Edits to an antibody Fv modelled against the transcriptional antiterminator Rof

The target was Rof, a transcriptional antiterminator from Chromatiales, and the sequence used may represent one domain of it. The site spanned several strands rich in lysine and arginine, together with neighbouring loops. All structures were computed rather than measured, and every statement about binding is a prediction drawn from a modelled interface.

Target sequence: MSDYLPIDCGLHSQYELLAMHQQKVILYYFDEQGVSRQLKGRVKDVLTRDEAEYLSLRLHGGGDRLIRLDRIQRFAKELG

Starting Fv: VH: QVQLQQSGAELVRAGSSVKMSCKASGYTFTDHDINWVKQRPGQGLEWIGYIYPGDGFTSYNEKFKGKTTLTVDRSSSTAYMQLRSLTSEDAAVYFCARAVNDPDNEDETFMDSWGQGTTLTVSS VL: DIQMTQTTSSLSASLGDRVTISCRASQDVLSYVNWYQQKPDGTVKLLIYYASNLYSGVPSRFSGSGSGTDYSLTISNLEHEDIATYFCQQDLYDPETFGGGTKLEIK

Predicted structure:
């Protein structure tokens, strides 16, 4: 696991806004093996845990997922 | 075993409303979305929307906003769909279905359990 | 909305045959394609998810393939119980959308 690199504060603020509105997104990110993946879910929160910051999502099929902010490539907002 | 038991066929007048049910069993009702799907003869399947019973969050296909209201009753593990201002275009079979994620690849979502369908007929 | 096109609306084949049902997305759906079977009695079952993963309990004669905009379901060694309508579905983009269905009959 590489050390977390803090993201740009403007982008961090965008994630906080997504959480505030529980925005549905398609999240494009790299997993721990560096493979590009996508998640479809709604943003619940921005969390700090163990030296890193995470986006918390409720998945379309249920359950919750944490994605480290520095692994997020981009997101696309979905209309709901 | 997972089962979704839907309410019986409905015959209702145009202009009125109908509320149909989908009772879930065999899993923790609050853990998974319940999706609703419309099937008209000869027109295939249309996704209506979903509700997450854990907190009541809903998401609708824009085509069905204003027509459709999704709700749940957690105490009876039952999801409901209400259709308002019925027209002949609403006559169809309506399915509920549970969405789940693959346990090893949580980005992979699918509807693994479907109810038997509720047939709606609309009279003039 | 993403259109999912199943060009063949119906097909007939013989027991033991191999058939392929095609599904084309109006844009790249990144393999987020599921396949469902609807029996004549209306019962719907999941067959394949994420383009090629066989759902638990589904016979191995069913397989899925494809990427980008082009996907297919293959049924090998057709059996009588395979009489059904088959639907593809994308669930990457809202609203989720289904193909028009391909009705399979066995002579």
């Amino acid at each position: 696991m590489s050390d977390y690199l803090p993201i740009d504060c403007g982008l961090h603020s965008q994630y906080e806004l997504l959480a505030m509105h529980q925005q549905k997104v398609i999240l494009y990110y790299f997993d721990e093996q560096g493979v590009s993946r996508q998640l479809k879910g709604r943003v619940k929160d921005v969390l700090t845990r163990d030296e890193a910051e995470y986006l918390s999502l409720r998945l379309h099929g249920g359950g919750d997922r944490l994605i480290r902010l520095d692994r997020i490539q981009r997101f696309a907002k979905e209309l709901g | 075993q997972v089962q979704l038991q839907q309410s019986g066929a409905e015959l209702v007048r145009a202009g009125s409303s109908v509320k149909m049910s989908c009772k879930a069993s065999g899993y923790t009702f609050t853990d998974h979305d319940i999706n609703w799907v419309k099937q008209r003869p000869g027109q295939g399947l249309e996704w209506i929307g979903y509700i997450y019973p854990g907190d009541g969050f809903t998401s609708y296909n824009e085509k069905f906003k204003g027509k459709t209201t999704l709700t749940v009753d957690r105490s009876s593990s039952t999801a409901y769909m209400q259709l308002r201002s019925l027209t002949s275009e609403d006559a169809a079979v309506y399915f509920c279905a549970r969405a789940v994620n693959d346990p090893d690849n949580e980005d992979e979502t699918f509807m693994d359990s479907w109810g038997q369908g509720t047939t709606l007929t609309v009279s003039s | 909305d993403i259109q999912m096109t199943q060009t063949t609306s119906s097909l007939s084949a013989s027991l033991g045959d191999r058939v392929t049902i095609s599904c084309r997305a109006s844009q790249d759906v990144l393999s987020y394609v599921n396949w469902y079977q609807q029996k004549p009695d209306g019962t719907v079952k999941l067959l394949i998810y994420y383009a090629s993963n066989l759902y638990s309990g589904v016979p191995s004669r069913f397989s899925g393939s494809g990427s980008g905009t082009d996907y297919s379901l293959t049924i090998s060694n057709l059996e009588h119980e395979d009489i059904a309508t088959y639907f593809c579905q994308q669930d990457l983009y809202d609203p989720e959308t289904f193909g028009g269905g391909t009705k399979l009959e066995i002579k």

Numbering is sequential along each chain. Binder residues carry VH or VL, and all others belong to the target. In the starting design, both chains met a loop containing His60 and Gly61, while acidic Fv side chains paired with Lys24, Arg37, Lys40, Arg42 and Arg65. Each new design was made from, and compared with, the best design so far.

The VH Y50L variant was predicted to leave the Fv far less able to bind the target. VH Tyr50 had packed against His60, and with leucine no reliable pose emerged. A shorter, branched side chain may have been a poor substitute for a flat ring beside the histidine.

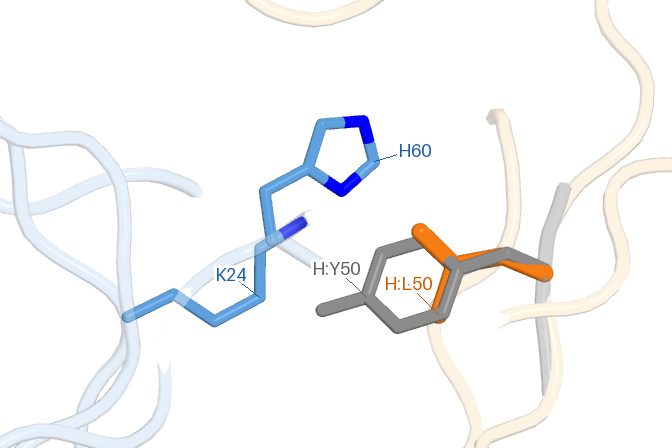
VH Y50L overlaid on the earlier pose near Lys24 and His60, with the old side chain gray, the new one orange and target residues blue. In every panel, a dashed line is a polar contact in that particular model; the text follows the consensus of the predictions, so the two can differ.

With VH T109V/VL L30N, the Fv was expected to bind less readily. VH Val109 kept threonine's packing on His60 and added Gly61, but VL Asn30 only grazed Gln38, where leucine had packed. VH Asn101 also lost contact with Leu59. Reduced packing was a plausible cost, although neither edit could be blamed individually.

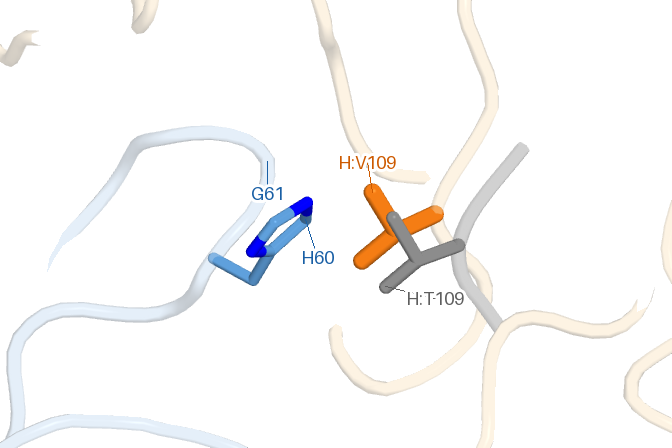
VH T109V beside His60 and Gly61.

Were VH T109L adopted, the target would be held far more weakly, according to the prediction. Threonine's packing on His60 gave way to an uncertain pose, suggesting little room for a longer side chain there.

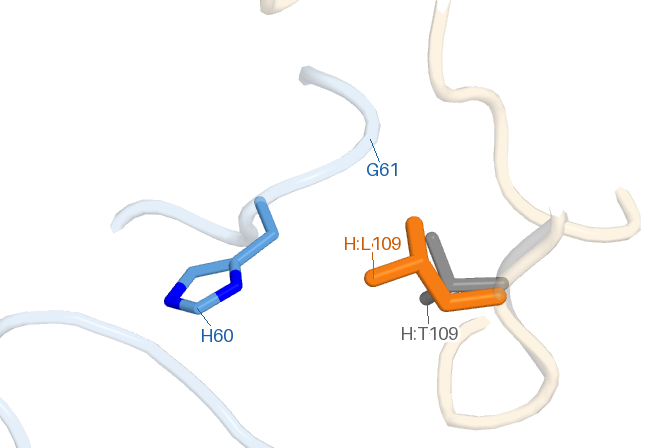
VH T109L beside His60 and Gly61.

In silico, VH F57N sharply lowered affinity for the target. VH Phe57 had rested against Lys24 and Arg42, and the variant could not be placed with confidence. An aromatic face can cover the long hydrocarbon stems of these residues, which a small amide probably could not.

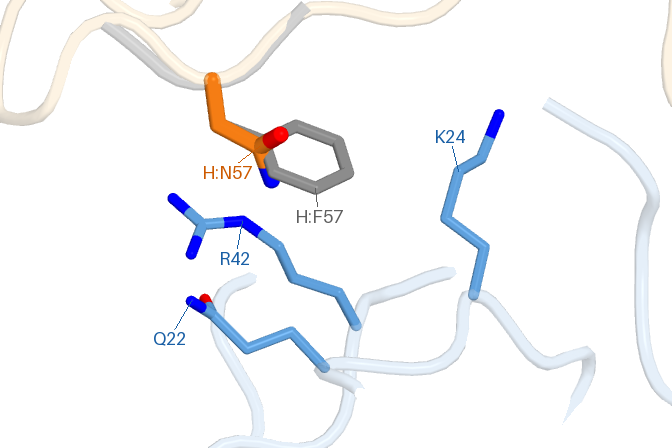
VH F57N overlaid on the earlier pose near Gln22, Lys24 and Arg42.

Predicted binding after VH H32D deteriorated greatly, with no dependable pose. VH His32 had hydrogen-bonded to the Gly61 backbone. Aspartate is shorter and normally cannot donate a hydrogen bond, which may have made it a poor partner.

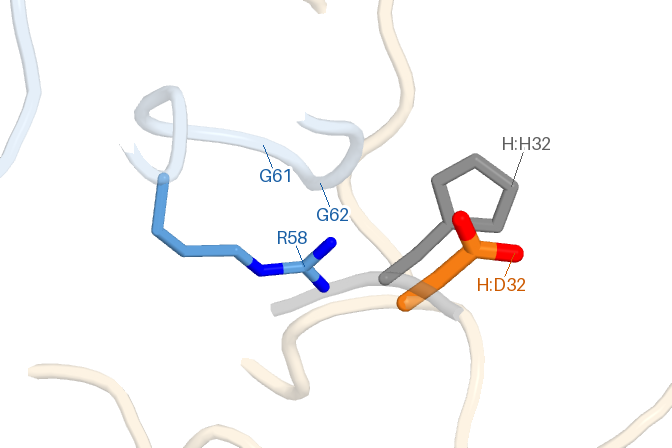
VH H32D near Arg58, Gly61 and Gly62.

Following VL D94G, modelled binding was greatly reduced and the pose became uncertain. VL Asp94 had formed salt bridges with Lys24 and Lys40, and its backbone had bonded to Glu78. Losing the bridges, and perhaps loosening the loop, apparently outweighed any relief from repulsion by Glu78.

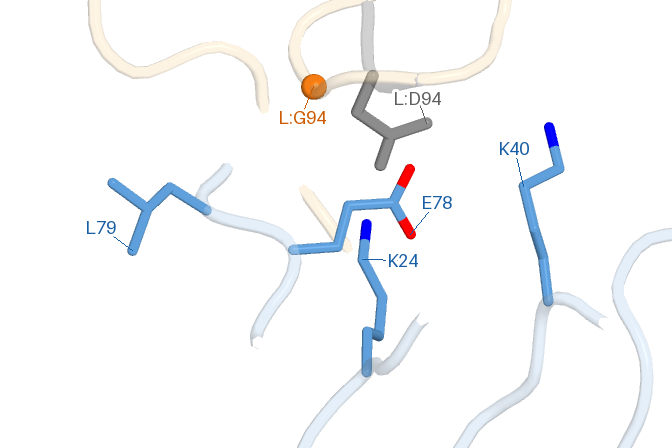
VL D94G near Lys24, Lys40, Glu78 and Leu79.

The VH A99L variant was thought to leave the Fv better able to bind. Alanine had scarcely reached His60 and Gly61, whereas leucine packed against His60, probably filling spare space beside the ring. The pose shifted as well. The VH Asp31 backbone bonded to Arg58, VH Phe57 met Gln22, and VH Glu106 met Leu39. VH Tyr50 lost its packing on His60, as did VH Phe57 and VH Ser59 on Lys24. This became the best design so far, and VH Leu99 was carried forward.

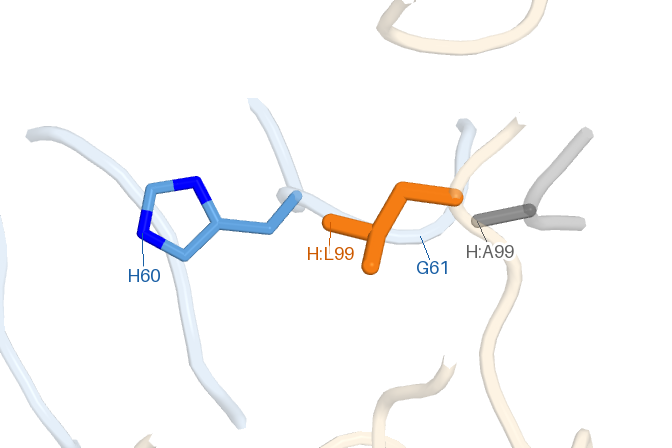
VH A99L beside His60 and Gly61.

Carrying VL D94N, the Fv was predicted to bind less readily. In the shifted pose, VL Asp94 had packed against Lys24, formed a salt bridge with it and made a backbone bond to Gly80. Asparagine made only a backbone bond to Leu79. VH Asp33 and VH Tyr50 regained contact with His60, but the VH Asp31 bond to Arg58 disappeared. Together with the glycine result, this suggested that the negative charge mattered.

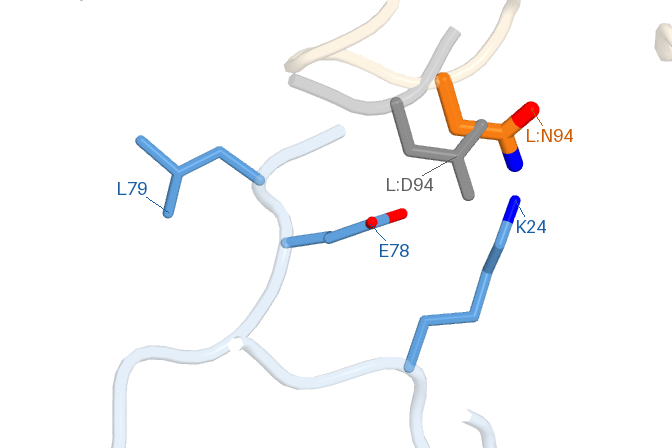
VL D94N near Lys24, Glu78 and Leu79.

Adopting VH L99I/D107N was expected to weaken the hold on the target. VH Ile99 still packed on His60, and VH Asn107, like aspartate, contacted Gln38, Leu39 and Lys40. Nearby, however, VH Glu106 lost its Leu39 packing and its backbone bond to Lys40, and VH Thr109 lost a hydrogen bond to Lys40. These losses may have outweighed renewed His60 contacts from VH Asp33 and VH Tyr50, but could not be assigned to either edit.

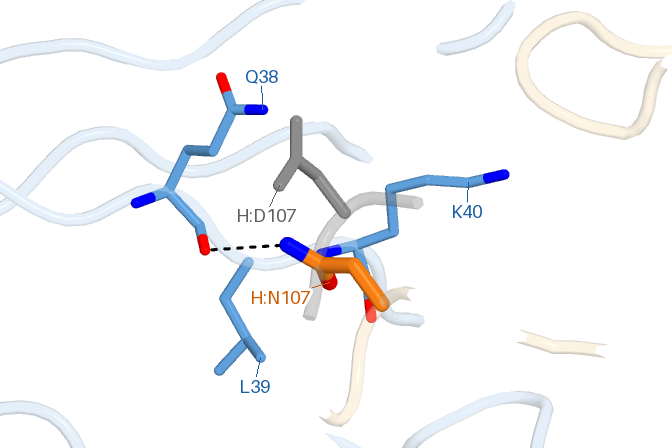
VH D107N beside Gln38, Leu39 and Lys40.

In silico, VH E106G lowered affinity. VH Glu106 had packed on Leu39 and Leu59, paired its backbone with Lys40 and formed a salt bridge with Arg65. Glycine only brushed Lys40 and Leu59, and VL Tyr32 lost contact with Ile26, although VH Leu99 and VH Asn101 gained contacts with Gly61 and Gly62, respectively. Glutamate seemed suited here because its stem could lie against the leucines while its charged tip reached the arginine.

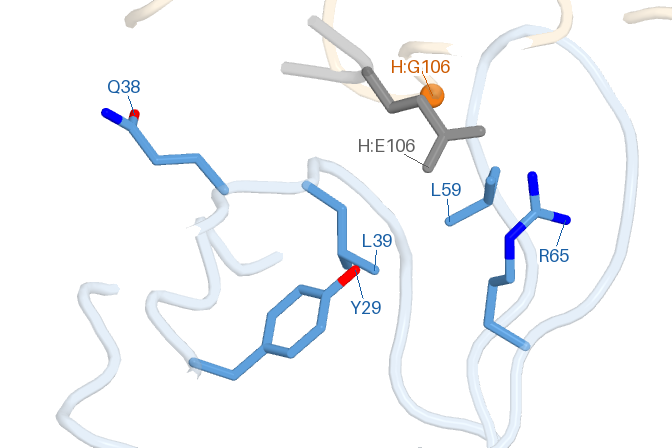
VH E106G near Tyr29, Gln38, Leu39, Leu59 and Arg65.

Computed binding after VH Y50F deteriorated. VH Tyr50 had been only lightly touching Lys24, Arg42 and His60, and phenylalanine packed on Lys24, so the local contacts did not explain the result. Elsewhere, VH Asn101 gained a bond to Gly62, but VH Glu106 lost its Leu39 and Lys40 contacts and VH Thr109 its packing on Lys40. The hydroxyl, absent from both leucine and phenylalanine, may have helped indirectly.

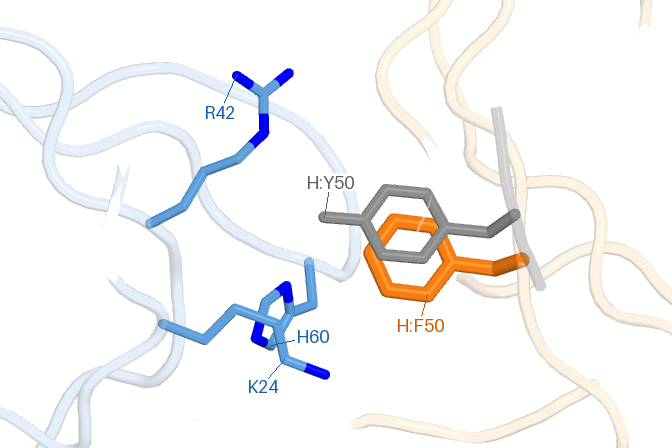
VH Y50F near Lys24, Arg42 and His60.

Following VH D107Y, predicted binding was reduced. Tyrosine packed along Gln38, Leu39 and Lys40 but lacked the hydrogen bonds that VH Asp107 had made to Gln38 and, through its backbone, to Lys40. The VH Glu106 backbone bond to Lys40 also went, while VL Tyr32 gained packing there. The bulky ring may have kept the loop from lying close to the strand.

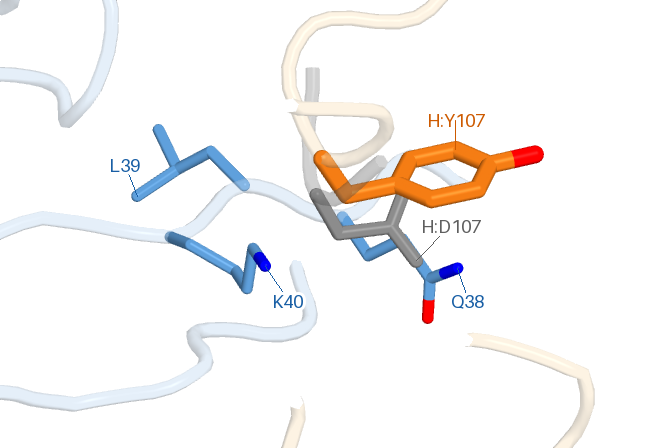
VH D107Y beside Gln38, Leu39 and Lys40.

The VH L99G variant was predicted to leave the Fv far less able to bind. Glycine gave up the packing on His60 and hardly touched Gly61. The pose shifted, restoring the original packing of VH Tyr50, VH Phe57 and VH Ser59, but breaking the VH Asp31 bond to Arg58 and the VH Glu106 contacts with Leu39 and Lys40. This largely reversed the changes seen with leucine, supporting a role for nonpolar bulk here.

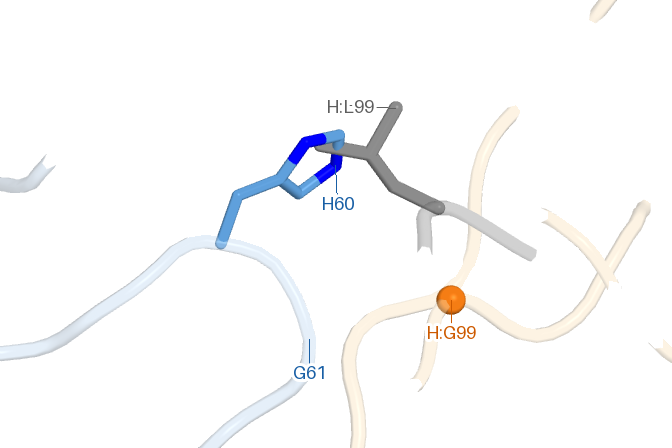
VH L99G beside His60 and Gly61.

With VH F57E/V100T, the Fv was expected to bind much less readily, and no trustworthy pose was found. VH Phe57 had packed on Gln22 and Arg42, whereas VH Val100 had only grazed Gly61. The earlier asparagine result pointed to loss of the ring as the likelier cause, although the edits were not separated.

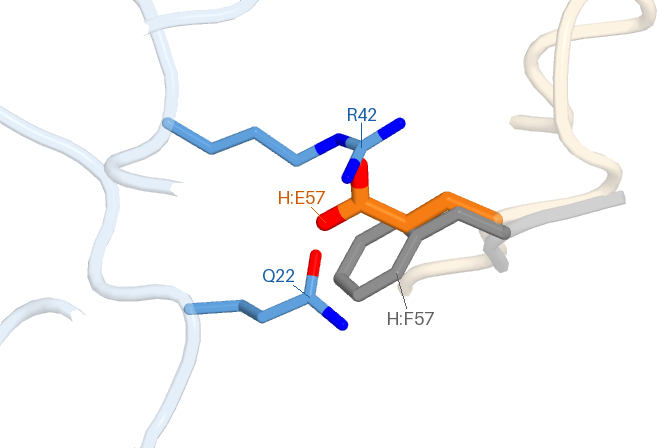
VH F57E overlaid on the earlier pose near Gln22 and Arg42.

Were VH D55K/D107T adopted, the predicted hold on the target would be far weaker. VH Asp55 had formed a salt bridge with Arg42, and VH Asp107 had lain along Gln38, Leu39 and Lys40. The variant had no convincing pose. Lysine facing arginine was a plausible source of repulsion, but threonine may also have contributed.

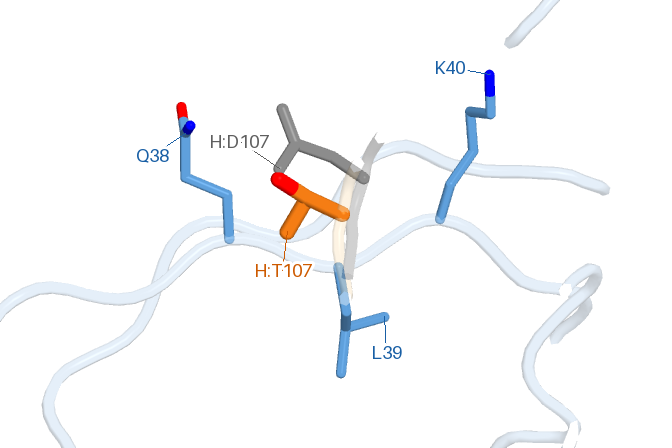
VH D107T overlaid on the earlier pose near Gln38, Leu39 and Lys40.

In silico, VH D33N/D107A raised affinity. VH Asp33 had been scarcely touching His60, whereas asparagine hydrogen-bonded to the His60 backbone, packed on Gly61 and formed a backbone-to-backbone bond with it. Unlike a carboxylate, the amide could donate a hydrogen bond, which may have suited this loop. VH Ala107 gave up the bond to Gln38 but kept the packing on Gln38 and Leu39 and the backbone bond to Lys40. VH Tyr52 gained packing on Gly62 and Gly63 and a bond to the Gly63 backbone. Lost were the bonds from VH Asp31 and VH Tyr52 to Arg58, and from VH His32 to Gly61. Both edits were kept, and their separate contributions remained unknown.

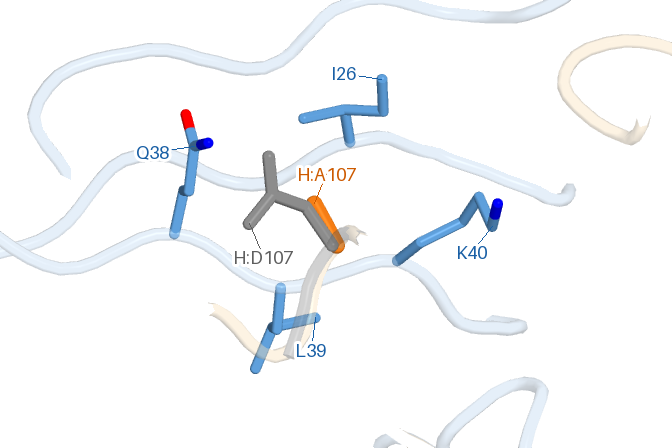
VH D107A near Ile26, Gln38, Leu39 and Lys40.

The best design overall thus carried VH D33N/A99L/D107A. It had a confidently modelled interface and was predicted to bind far better than the starting design.

Final Fv: VH: QVQLQQSGAELVRAGSSVKMSCKASGYTFTDHNINWVKQRPGQGLEWIGYIYPGDGFTSYNEKFKGKTTLTVDRSSSTAYMQLRSLTSEDAAVYFCARLVNDPDNEAETFMDSWGQGTTLTVSS VL: DIQMTQTTSSLSASLGDRVTISCRASQDVLSYVNWYQQKPDGTVKLLIYYASNLYSGVPSRFSGSGSGTDYSLTISNLEHEDIATYFCQQDLYDPETFGGGTKLEIK

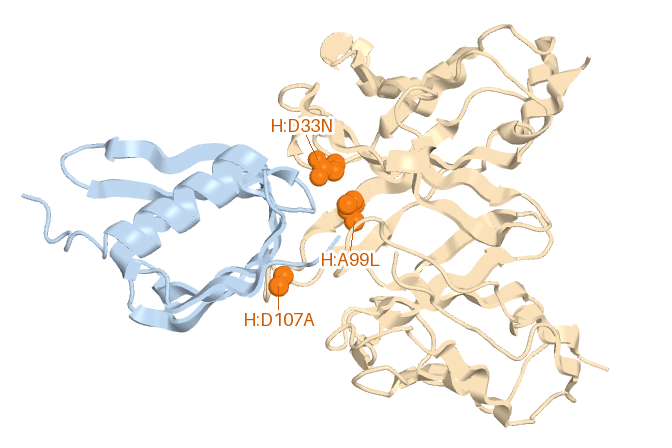
The final complex, with the target pale blue, the Fv pale orange and side chains that differ from the start shown as orange spheres.

Taken together, the predictions favored close coverage of the loop from His60 to Gly63, with leucine at VH 99 against His60, threonine at VH 109 alongside it, and VH Asn33, VH Asn101 and VH Tyr52 bonding to the loop's backbone. Along Gln38 to Lys40, they favored preserved backbone bonds from VH 106 and VH 107, where alanine sufficed at the latter, at least in combination with VH Asn33.

The basic residues were best met by acids, notably VL Asp94 at Lys24 and Arg42 and VH Glu106 at Arg65. In the final model, VH Asp55 also paired with Arg58 and VL Asp91 with Lys40, while VL Tyr32 and VL Leu92 covered Ile26. The predictions argued against removing the charge at VL 94, placing glycine at VH 99 or VH 106, or introducing tyrosine at VH 107, leucine at VH 109 or aspartate at VH 32. They also favored retaining VH Tyr50 and VH Phe57, although neither made a prominent contact in the final model.